The target was a DUF2441 domain-containing protein from Pseudomonadota.

Target sequence: MKKFYHADVTGSLKEDMHIKLGNGSLSKFGQIYQARFRRLGINEFCSKPLPDKVALLDDSSYREYFLELFRIEHPHLKELDLVSRLNCFFAVESVENAYEYANRHGHKTKPTIYEVHTDGPIMKLDMTWLDHQFTREFSAFEYYYRHYWLGKKIEEDQHLSAHEKRGSFIEVLISGDVYIGSRVE

Starting minibinder sequence: GVTEEEFEDVFDVIEEFKRKNGKHSKRARRFANGLQYIVRQYALNPDAPFDLEKTVEEVLKEL

Folding the sequences together gives this model.
């Protein structure tokens, strides 16, 4: 099994838990998330002029929908069998990164860090590509999301300006069976 | 865990916060990200008790 780490900020996890994800269906959270976007008409995005939807591209509440849309429909991504963010377990590669992951989500209270184990599919992706609030143009937005899904590191990108480059931060998307192991801290 | 109705309530709370504080403000982004992160963690364990009002209070306190 491969070993990763997860920061539990809620106390909702415990040692020896078994979490099952993947199987071609969205999680309950993912299903509701997708249904919400259908009610807002977001599924009409591809059939309408992009300027009518540009504000939605810059809204973090719609980010997960557009990331999923890219995964399933983008000509360069749809054949790659990518793990869905709407049906995965998020982990990181080290204890130090687990603290930073929680901190990036605004949690000041020290989390409980667990080892997590899996034999399932994993992807190591740079979540820094997703922290943009300055792109209002679809081509720039497409460039960032495509590079995220291809597993590129933003700090190694050859085309971004120096001020656009930022330190990479790798998240691990886990599909299938996840086993919560020992508490590290 | 988190029920389907509670997931919908989470998004309603986020939209109301954005309306009051500015859709693109740093404060609204931090609130939305912090709340969704916690809710996703509760959703991983069907037996974990989830209290939206208490969770919102905790996120606001760290905001």
């Amino acid at each position: 099994m491969k070993k990763f780490y997860h920061a539990d900020v809620t106390g909702s996890l415990k040692e020896d838990m078994h979490i099952k994800l993947g199987n071609g269906s969205l999680s309950k959270f993912g299903q509701i998330y997708q249904a919400r976007f259908r009610r807002l008409g977001i599924n009409e995005f591809c059939s309408k002029p992009l300027p009518d939807k540009v504000a939605l591209l810059d809204d973090s509440s719609y980010r997960e929908y557009f990331l999923e849309l890219f995964r399933i429909e983008h000509p360069h991504l749809k054949e790659l069998d990518l793990v869905s963010r709407l049906n995965c377990f998020f982990a990181v590669e080290s204890v130090e990164n687990a603290y930073e992951y929680a901190n990036r989500h605004g949690h000041k209270t020290k989390p409980t860090i667990y080892e997590v184990h899996t034999d399932g599919p994993i992807m190591k992706l740079d979540m820094t590509w997703l922290d943009h609030q300055f792109t209002r143009e679809f081509s720039a937005f497409e460039y960032y999301y495509r590079h995220y899904w291809l597993g590129k590191k933003i700090e190694e990108d050859q085309h971004l300006s120096a001020h656009e480059k930022r330190g990479s931060f790798i998240e691990v998307l886990i599909s299938g069976d996840v086993y919560i192991g020992s508490r590290v801290e | 865990g988190v029920t389907e109705e509670e997931f919908e309530d989470v998004f309603d709370v986020i939209e109301e916060f954005k309306r009051k504080n500015g859709k693109h403000s740093k404060r609204a982004r931090r609130f939305a990200n912090g709340l969704q992160y916690i809710v996703r963690q509760y959703a991983l364990n069907p037996d974990a008790p989830f209290d939206l009002e208490k969770t919102v209070e905790e996120v606001l306190k760290e905001l």

All structures and binding effects described here were predicted by computation, and none was measured.

## Variant 1: R29→Q and G34→A

Both changes lay in the binder's second helix, where R29 grazed target Q133 and G34 grazed target H105. The variant was predicted to lose much of its affinity relative to the starting design, which remained the baseline. No reliable bound structure emerged. Such light contacts did not explain the loss, although even alanine's methyl group may have been too much where glycine lay near the target.

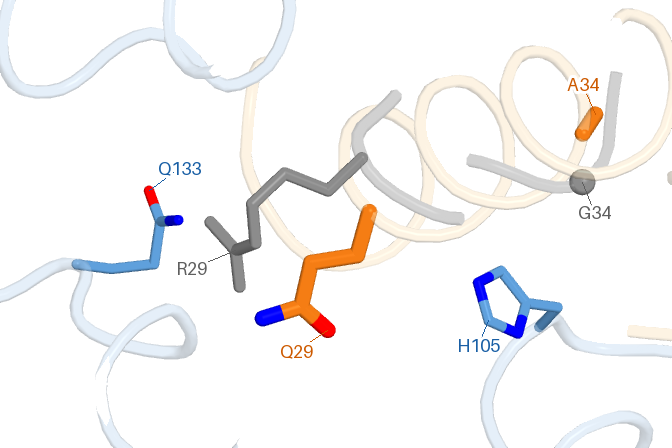
G34→A and R29→Q near target H105 and Q133, with the variant overlaid on the earlier pose, old side chains in gray, new ones in orange and target residues in blue. Only one of the repeated predictions is pictured each time, with dashes for its possible hydrogen bonds; the text goes by what most predictions agree on, which may be fewer bonds.

## Variant 2: K23→R and R40→K

Binder K23, in a loop, brushed target D59, while R40 in the second helix packed against target F29. Predicted binding deteriorated sharply from the baseline, and the binder could not be placed with confidence. Both changes preserved positive charge, so shape may have mattered: lysine lacks the flat guanidinium group that lets arginine lie against an aromatic ring.

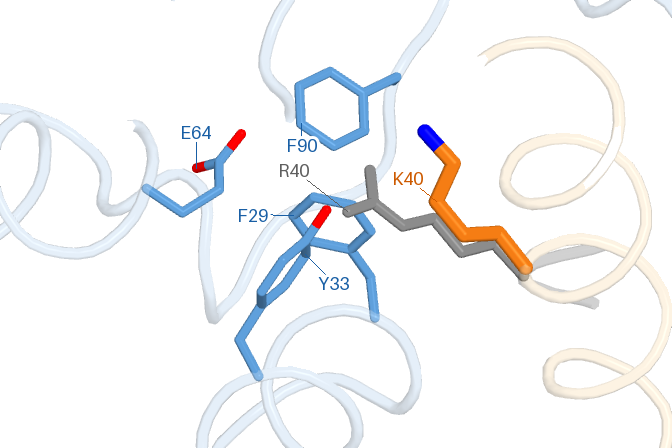
R40→K beside target F29, Y33, E64 and F90.

## Variant 3: E4→K and N33→M

E4 in the binder's first helix rested on target I32, and N33 in the second lightly touched target S60 and H105. After these changes, computed binding was greatly reduced, with no dependable pose. Reversing a charge near the target's basic K28, R36 and R39 may have been costly, but the methionine could also have contributed.

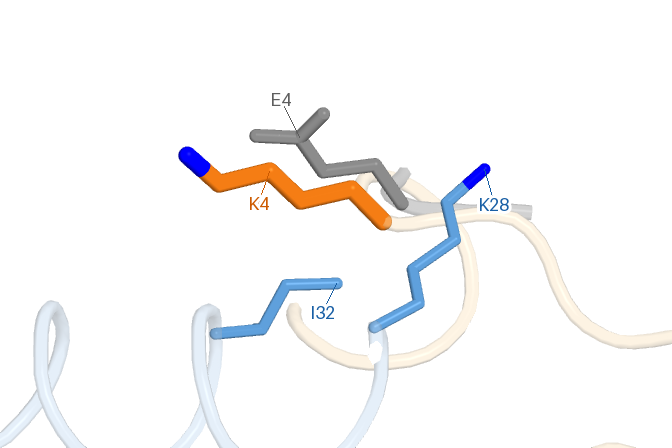
E4→K overlaid on the earlier pose, with target K28 and I32.

## Variant 4: H24→K and N45→W

Both were binder loop positions. H24 skimmed target A55 and D58, whereas N45 hydrogen-bonded to the backbone of target S12 and packed on M17. The predicted effect on binding was strongly unfavorable, and the complex was left uncertain. Tryptophan probably could not reproduce the small amide's backbone bond in the same space, though its effect was not separated from the lysine's.

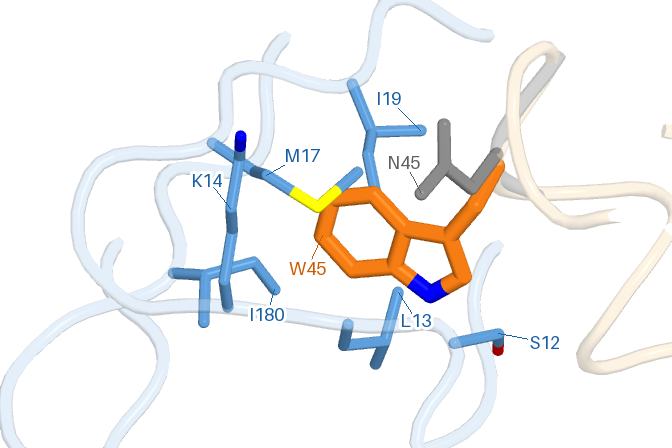
N45→W overlaid on the earlier pose, with target residues including S12, M17 and I19.

## Variant 5: G34→S and R40→K

This pair in the binder's second helix replaced the glycine near target H105 and the arginine lying on target F29. The variant was expected to leave the binder less able to bind, and it had no convincing pose. Each position had now appeared in two losing pairs, which suggested that the original residues were useful without showing which mattered more.

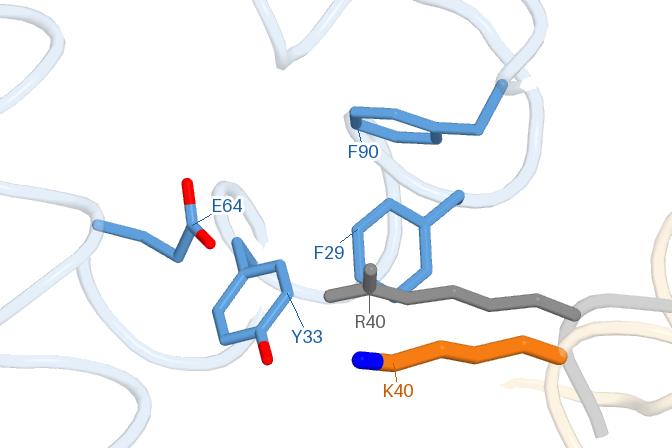
R40→K among target F29, Y33, E64 and F90.

## Variant 6: Y37→R and L44→V

In the binder's second helix, Y37 hydrogen-bonded to the backbone of target A7 and packed against V9, Y101 and H105. Two turns along, L44 contacted target I19 and F89. The variant was predicted to suffer a large loss of affinity, and no trustworthy complex was found. Arginine likely fitted the tyrosine's partly aromatic surroundings poorly, and the shorter valine may have fallen short of leucine's hydrophobic partners.

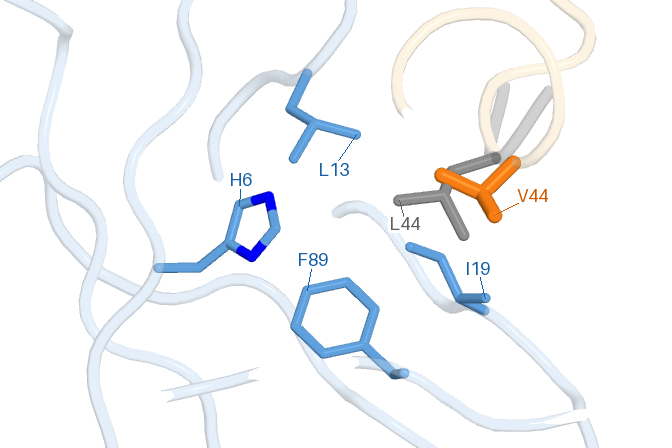
L44→V overlaid on the earlier pose, with target H6, L13, I19 and F89.

## Variant 7: E4→F and R40→K

Binder E4, which packed on target I32, became aromatic, and the lysine change was repeated at the binder position facing target F29. Modelled binding fell below the baseline, again without a reliable pose. A hydrophobic ring might have suited I32, but any benefit could have been masked by R40→K, which had now lost alongside three different partners.

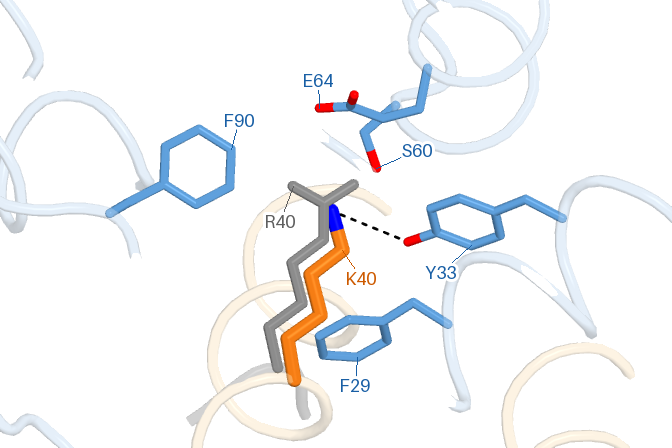
R40→K with target F29, Y33, S60, E64 and F90.

## Variant 8: F11→K and A32→L

F11 in the binder's first helix packed against target Y33 and R36, while A32 in the second had no persistent target contact. Binding after these changes was predicted to be much weaker, and the binder's placement was unresolved. Lysine removed an aromatic surface and brought positive charge toward R36, a plausible double penalty. The larger leucine might also have disturbed the binder's own packing.

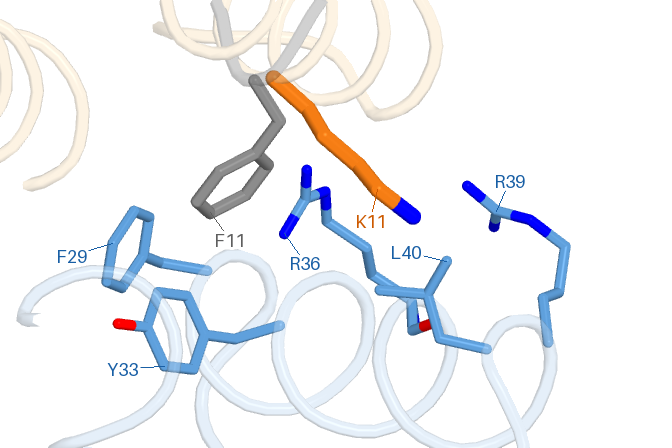
F11→K overlaid on the earlier pose, with target residues including Y33, R36 and R39.

## Variant 9: F11→I and N45→S

These changes shrank the binder residue lying on target Y33 and R36 and the one bonded to the backbone of target S12. The computed verdict was heavily unfavorable, with no credible bound arrangement. Isoleucine stayed hydrophobic and serine stayed polar, so these sites may have needed the flat ring or the amide's reach specifically.

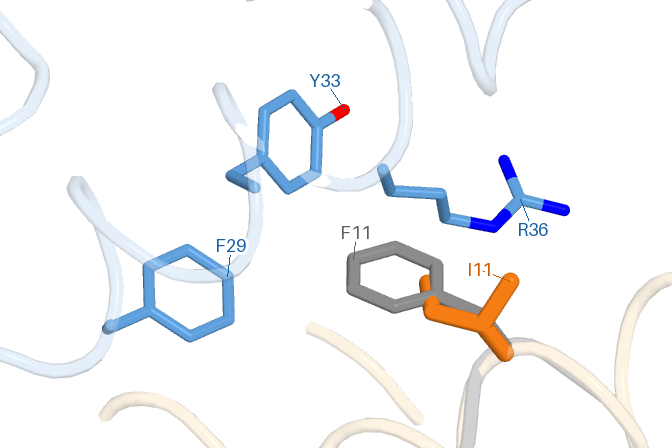
F11→I overlaid on the earlier pose, with target F29, Y33 and R36.

## Variant 10: H24→Y and L44→Y

Tyrosines replaced binder H24, which only brushed target A55 and D58, and binder L44, which packed on target I19 and F89. The variant was predicted to leave the binder far better able to bind, and it became the baseline.

Y24 packed against target A55 and D59. Y44 kept the contacts with I19 and F89 and added hydrogen bonds to the backbone of target C88 and F90. Nearby, binder Q41 gained a further hydrogen bond to target T10. Tyrosine appeared to suit position 44 because its ring preserved the hydrophobic packing while its hydroxyl reached backbone groups that leucine could not bond to. Both tyrosines added contacts, so neither could take sole credit.

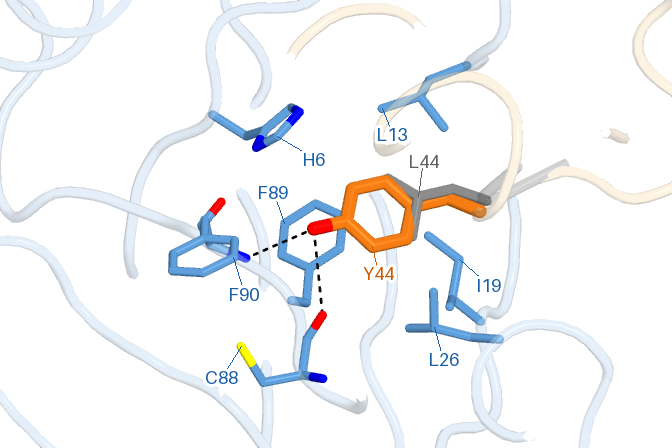
L44→Y with target residues including I19, C88, F89 and F90.

## Variant 11: Y24→L and V59→S

The binder's new Y24 lay against target A55 and D59, and V59 in its third helix grazed target H107. This variant was predicted to bind far more weakly than the baseline and yielded no dependable structure. Leucine may have been a poor substitute for the ring, while serine may have loosened the binder's helical packing.

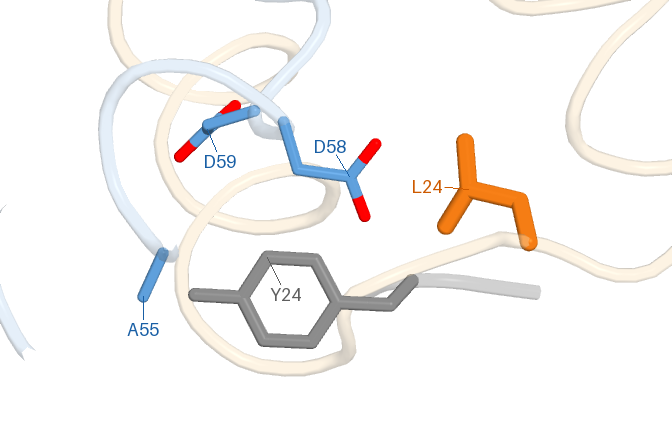
Y24→L overlaid on the earlier pose, with target A55, D58 and D59.

## Variant 12: Q41→H and N45→Y

Q41, in the binder's second helix, hydrogen-bonded to target H6 and T10 and to the backbone of A7, V9 and T10. Binder N45 bonded to the backbone of target S12 and rested on M17. Modelled binding deteriorated steeply, and no confident placement remained. Two amides had given way to rings, which probably could not meet the same hydrogen-bond geometry.

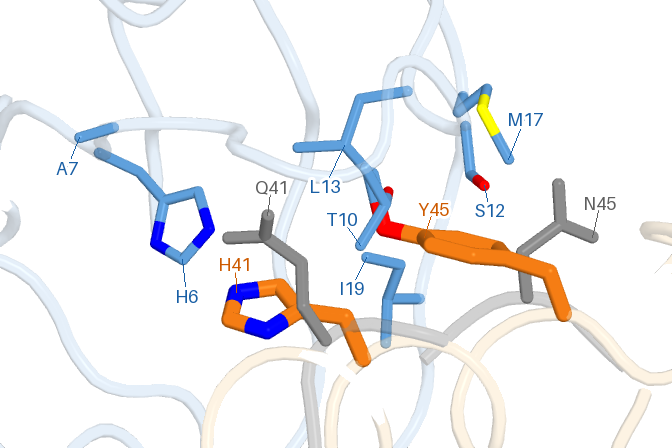
Q41→H and N45→Y with target residues including H6, A7, T10, S12 and M17.

## Variant 13: R29→Q and I38→R

In the baseline's second helix, R29 lightly touched target D58 and S60, and I38 packed on target T10 and H107. Predicted binding improved, and both changes were carried into a new baseline.

Q29 merely grazed D58, whereas R38 packed on target V9 and T10 and hydrogen-bonded to H107. In the binder's loop, K23 gained packing on target D59, and Y24 gained packing on D58 and a bond to the backbone of A55. In exchange, binder G34 and Y37 lost contacts with H107, and Q41 stopped packing on T10. Arginine plausibly helped by combining a long nonpolar stem with a polar tip, although it was never tested alone. The gain also suggested that R29→Q had not been the main problem in variant 1.

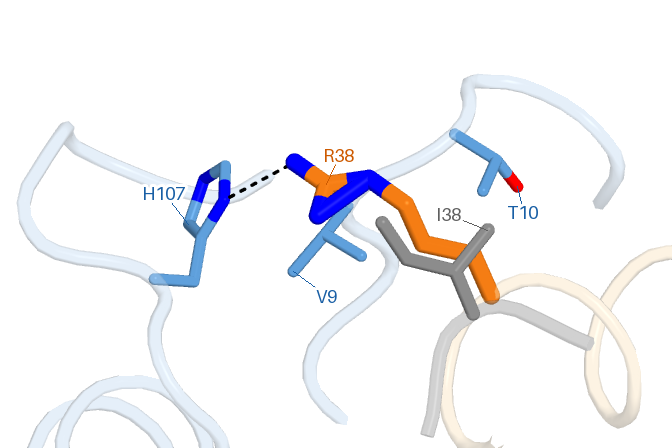
I38→R beside target V9, T10 and H107.

## Variant 14: G34→S and A48→E

Binder G34 still skimmed target H105, and A48, in a binder loop, packed against target S12. The predicted effect was strongly unfavorable, with no reliable complex. Both changes enlarged very small residues close to the target, so crowding was a reasonable explanation, and glutamate added a charge as well.

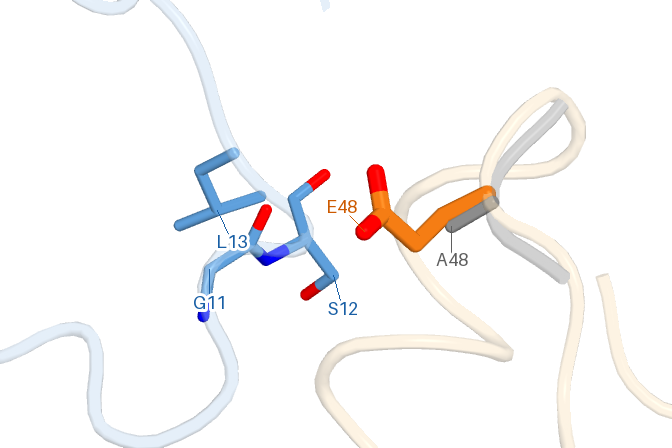
A48→E overlaid on the earlier pose, with target G11, S12 and L13.

## Variant 15: Q29→R and Q41→E

Binder Q29, which grazed target D58, reverted to arginine. Binder Q41, bonded to target H6, T10 and the backbone from A7 to T10, became its acidic counterpart. The variant was expected to bind less well, so the baseline stood.

R29 only brushed target Q133. E41 retained the bond to H6 and the backbone bond to S12, but lost the hydrogen bonds to A7, V9 and T10 and sat near the like-charged target D8. Elsewhere, binder K23 lost its packing and salt bridge with target D59, and V2 lost its backbone bond to target K28. Glutamate lacks glutamine's hydrogen-bond donor, which, together with repulsion from D8, offered a likely explanation, although the reversion may have contributed.

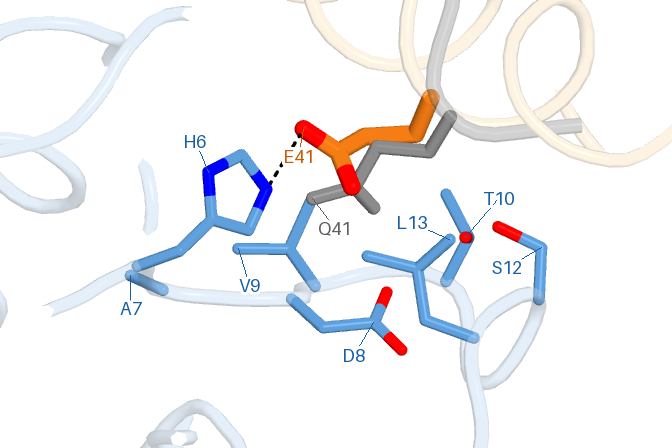
Q41→E with target H6, A7, D8, V9, T10, S12 and L13.

## What the predictions favored

The best design was variant 13, carrying H24→Y, R29→Q, I38→R and L44→Y. It had a confidently modelled interface and was predicted to bind far better than the start.

Final sequence: GVTEEEFEDVFDVIEEFKRKNGKYSKRAQRFANGLQYRVRQYAYNPDAPFDLEKTVEEVLKEL

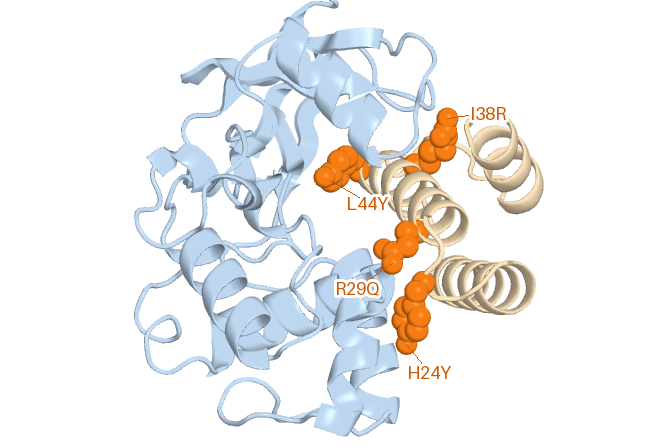
The final complex, with the target in pale blue, the binder in pale orange and side chains differing from the start as orange spheres.

The predictions favored an interface centered on the binder's second helix, with side chains that both packed and hydrogen-bonded. That meant tyrosine at 37 and 44 to cover hydrophobic patches and reach the target backbone, arginine at 38 along target V9, T10 and H107, and neutral amides at 41 and 45 for the stretch from target H6 to S12. Arginine at 40 lay against target F29 and F90.

On the flanks, the favored design put binder F7 and F11 against the target's aromatic F29, Y33 and F37, and binder E8 and D12 opposite target R36, with E8 also reaching R39. Binder K18 and K23 paired with target D59, Y24 covered A55, D58 and D59, and binder E62 held the target loop from H107 to T109.

The predictions argued against enlarging binder G34 or A48, replacing the rings at 11, 24 or 37, shortening position 44, using lysine at 40, or giving up the amides at 41 and 45, especially for an acid beside target D8. Every change was tested in a pair, so these preferences remained inferences, firmest where a position recurred with different partners.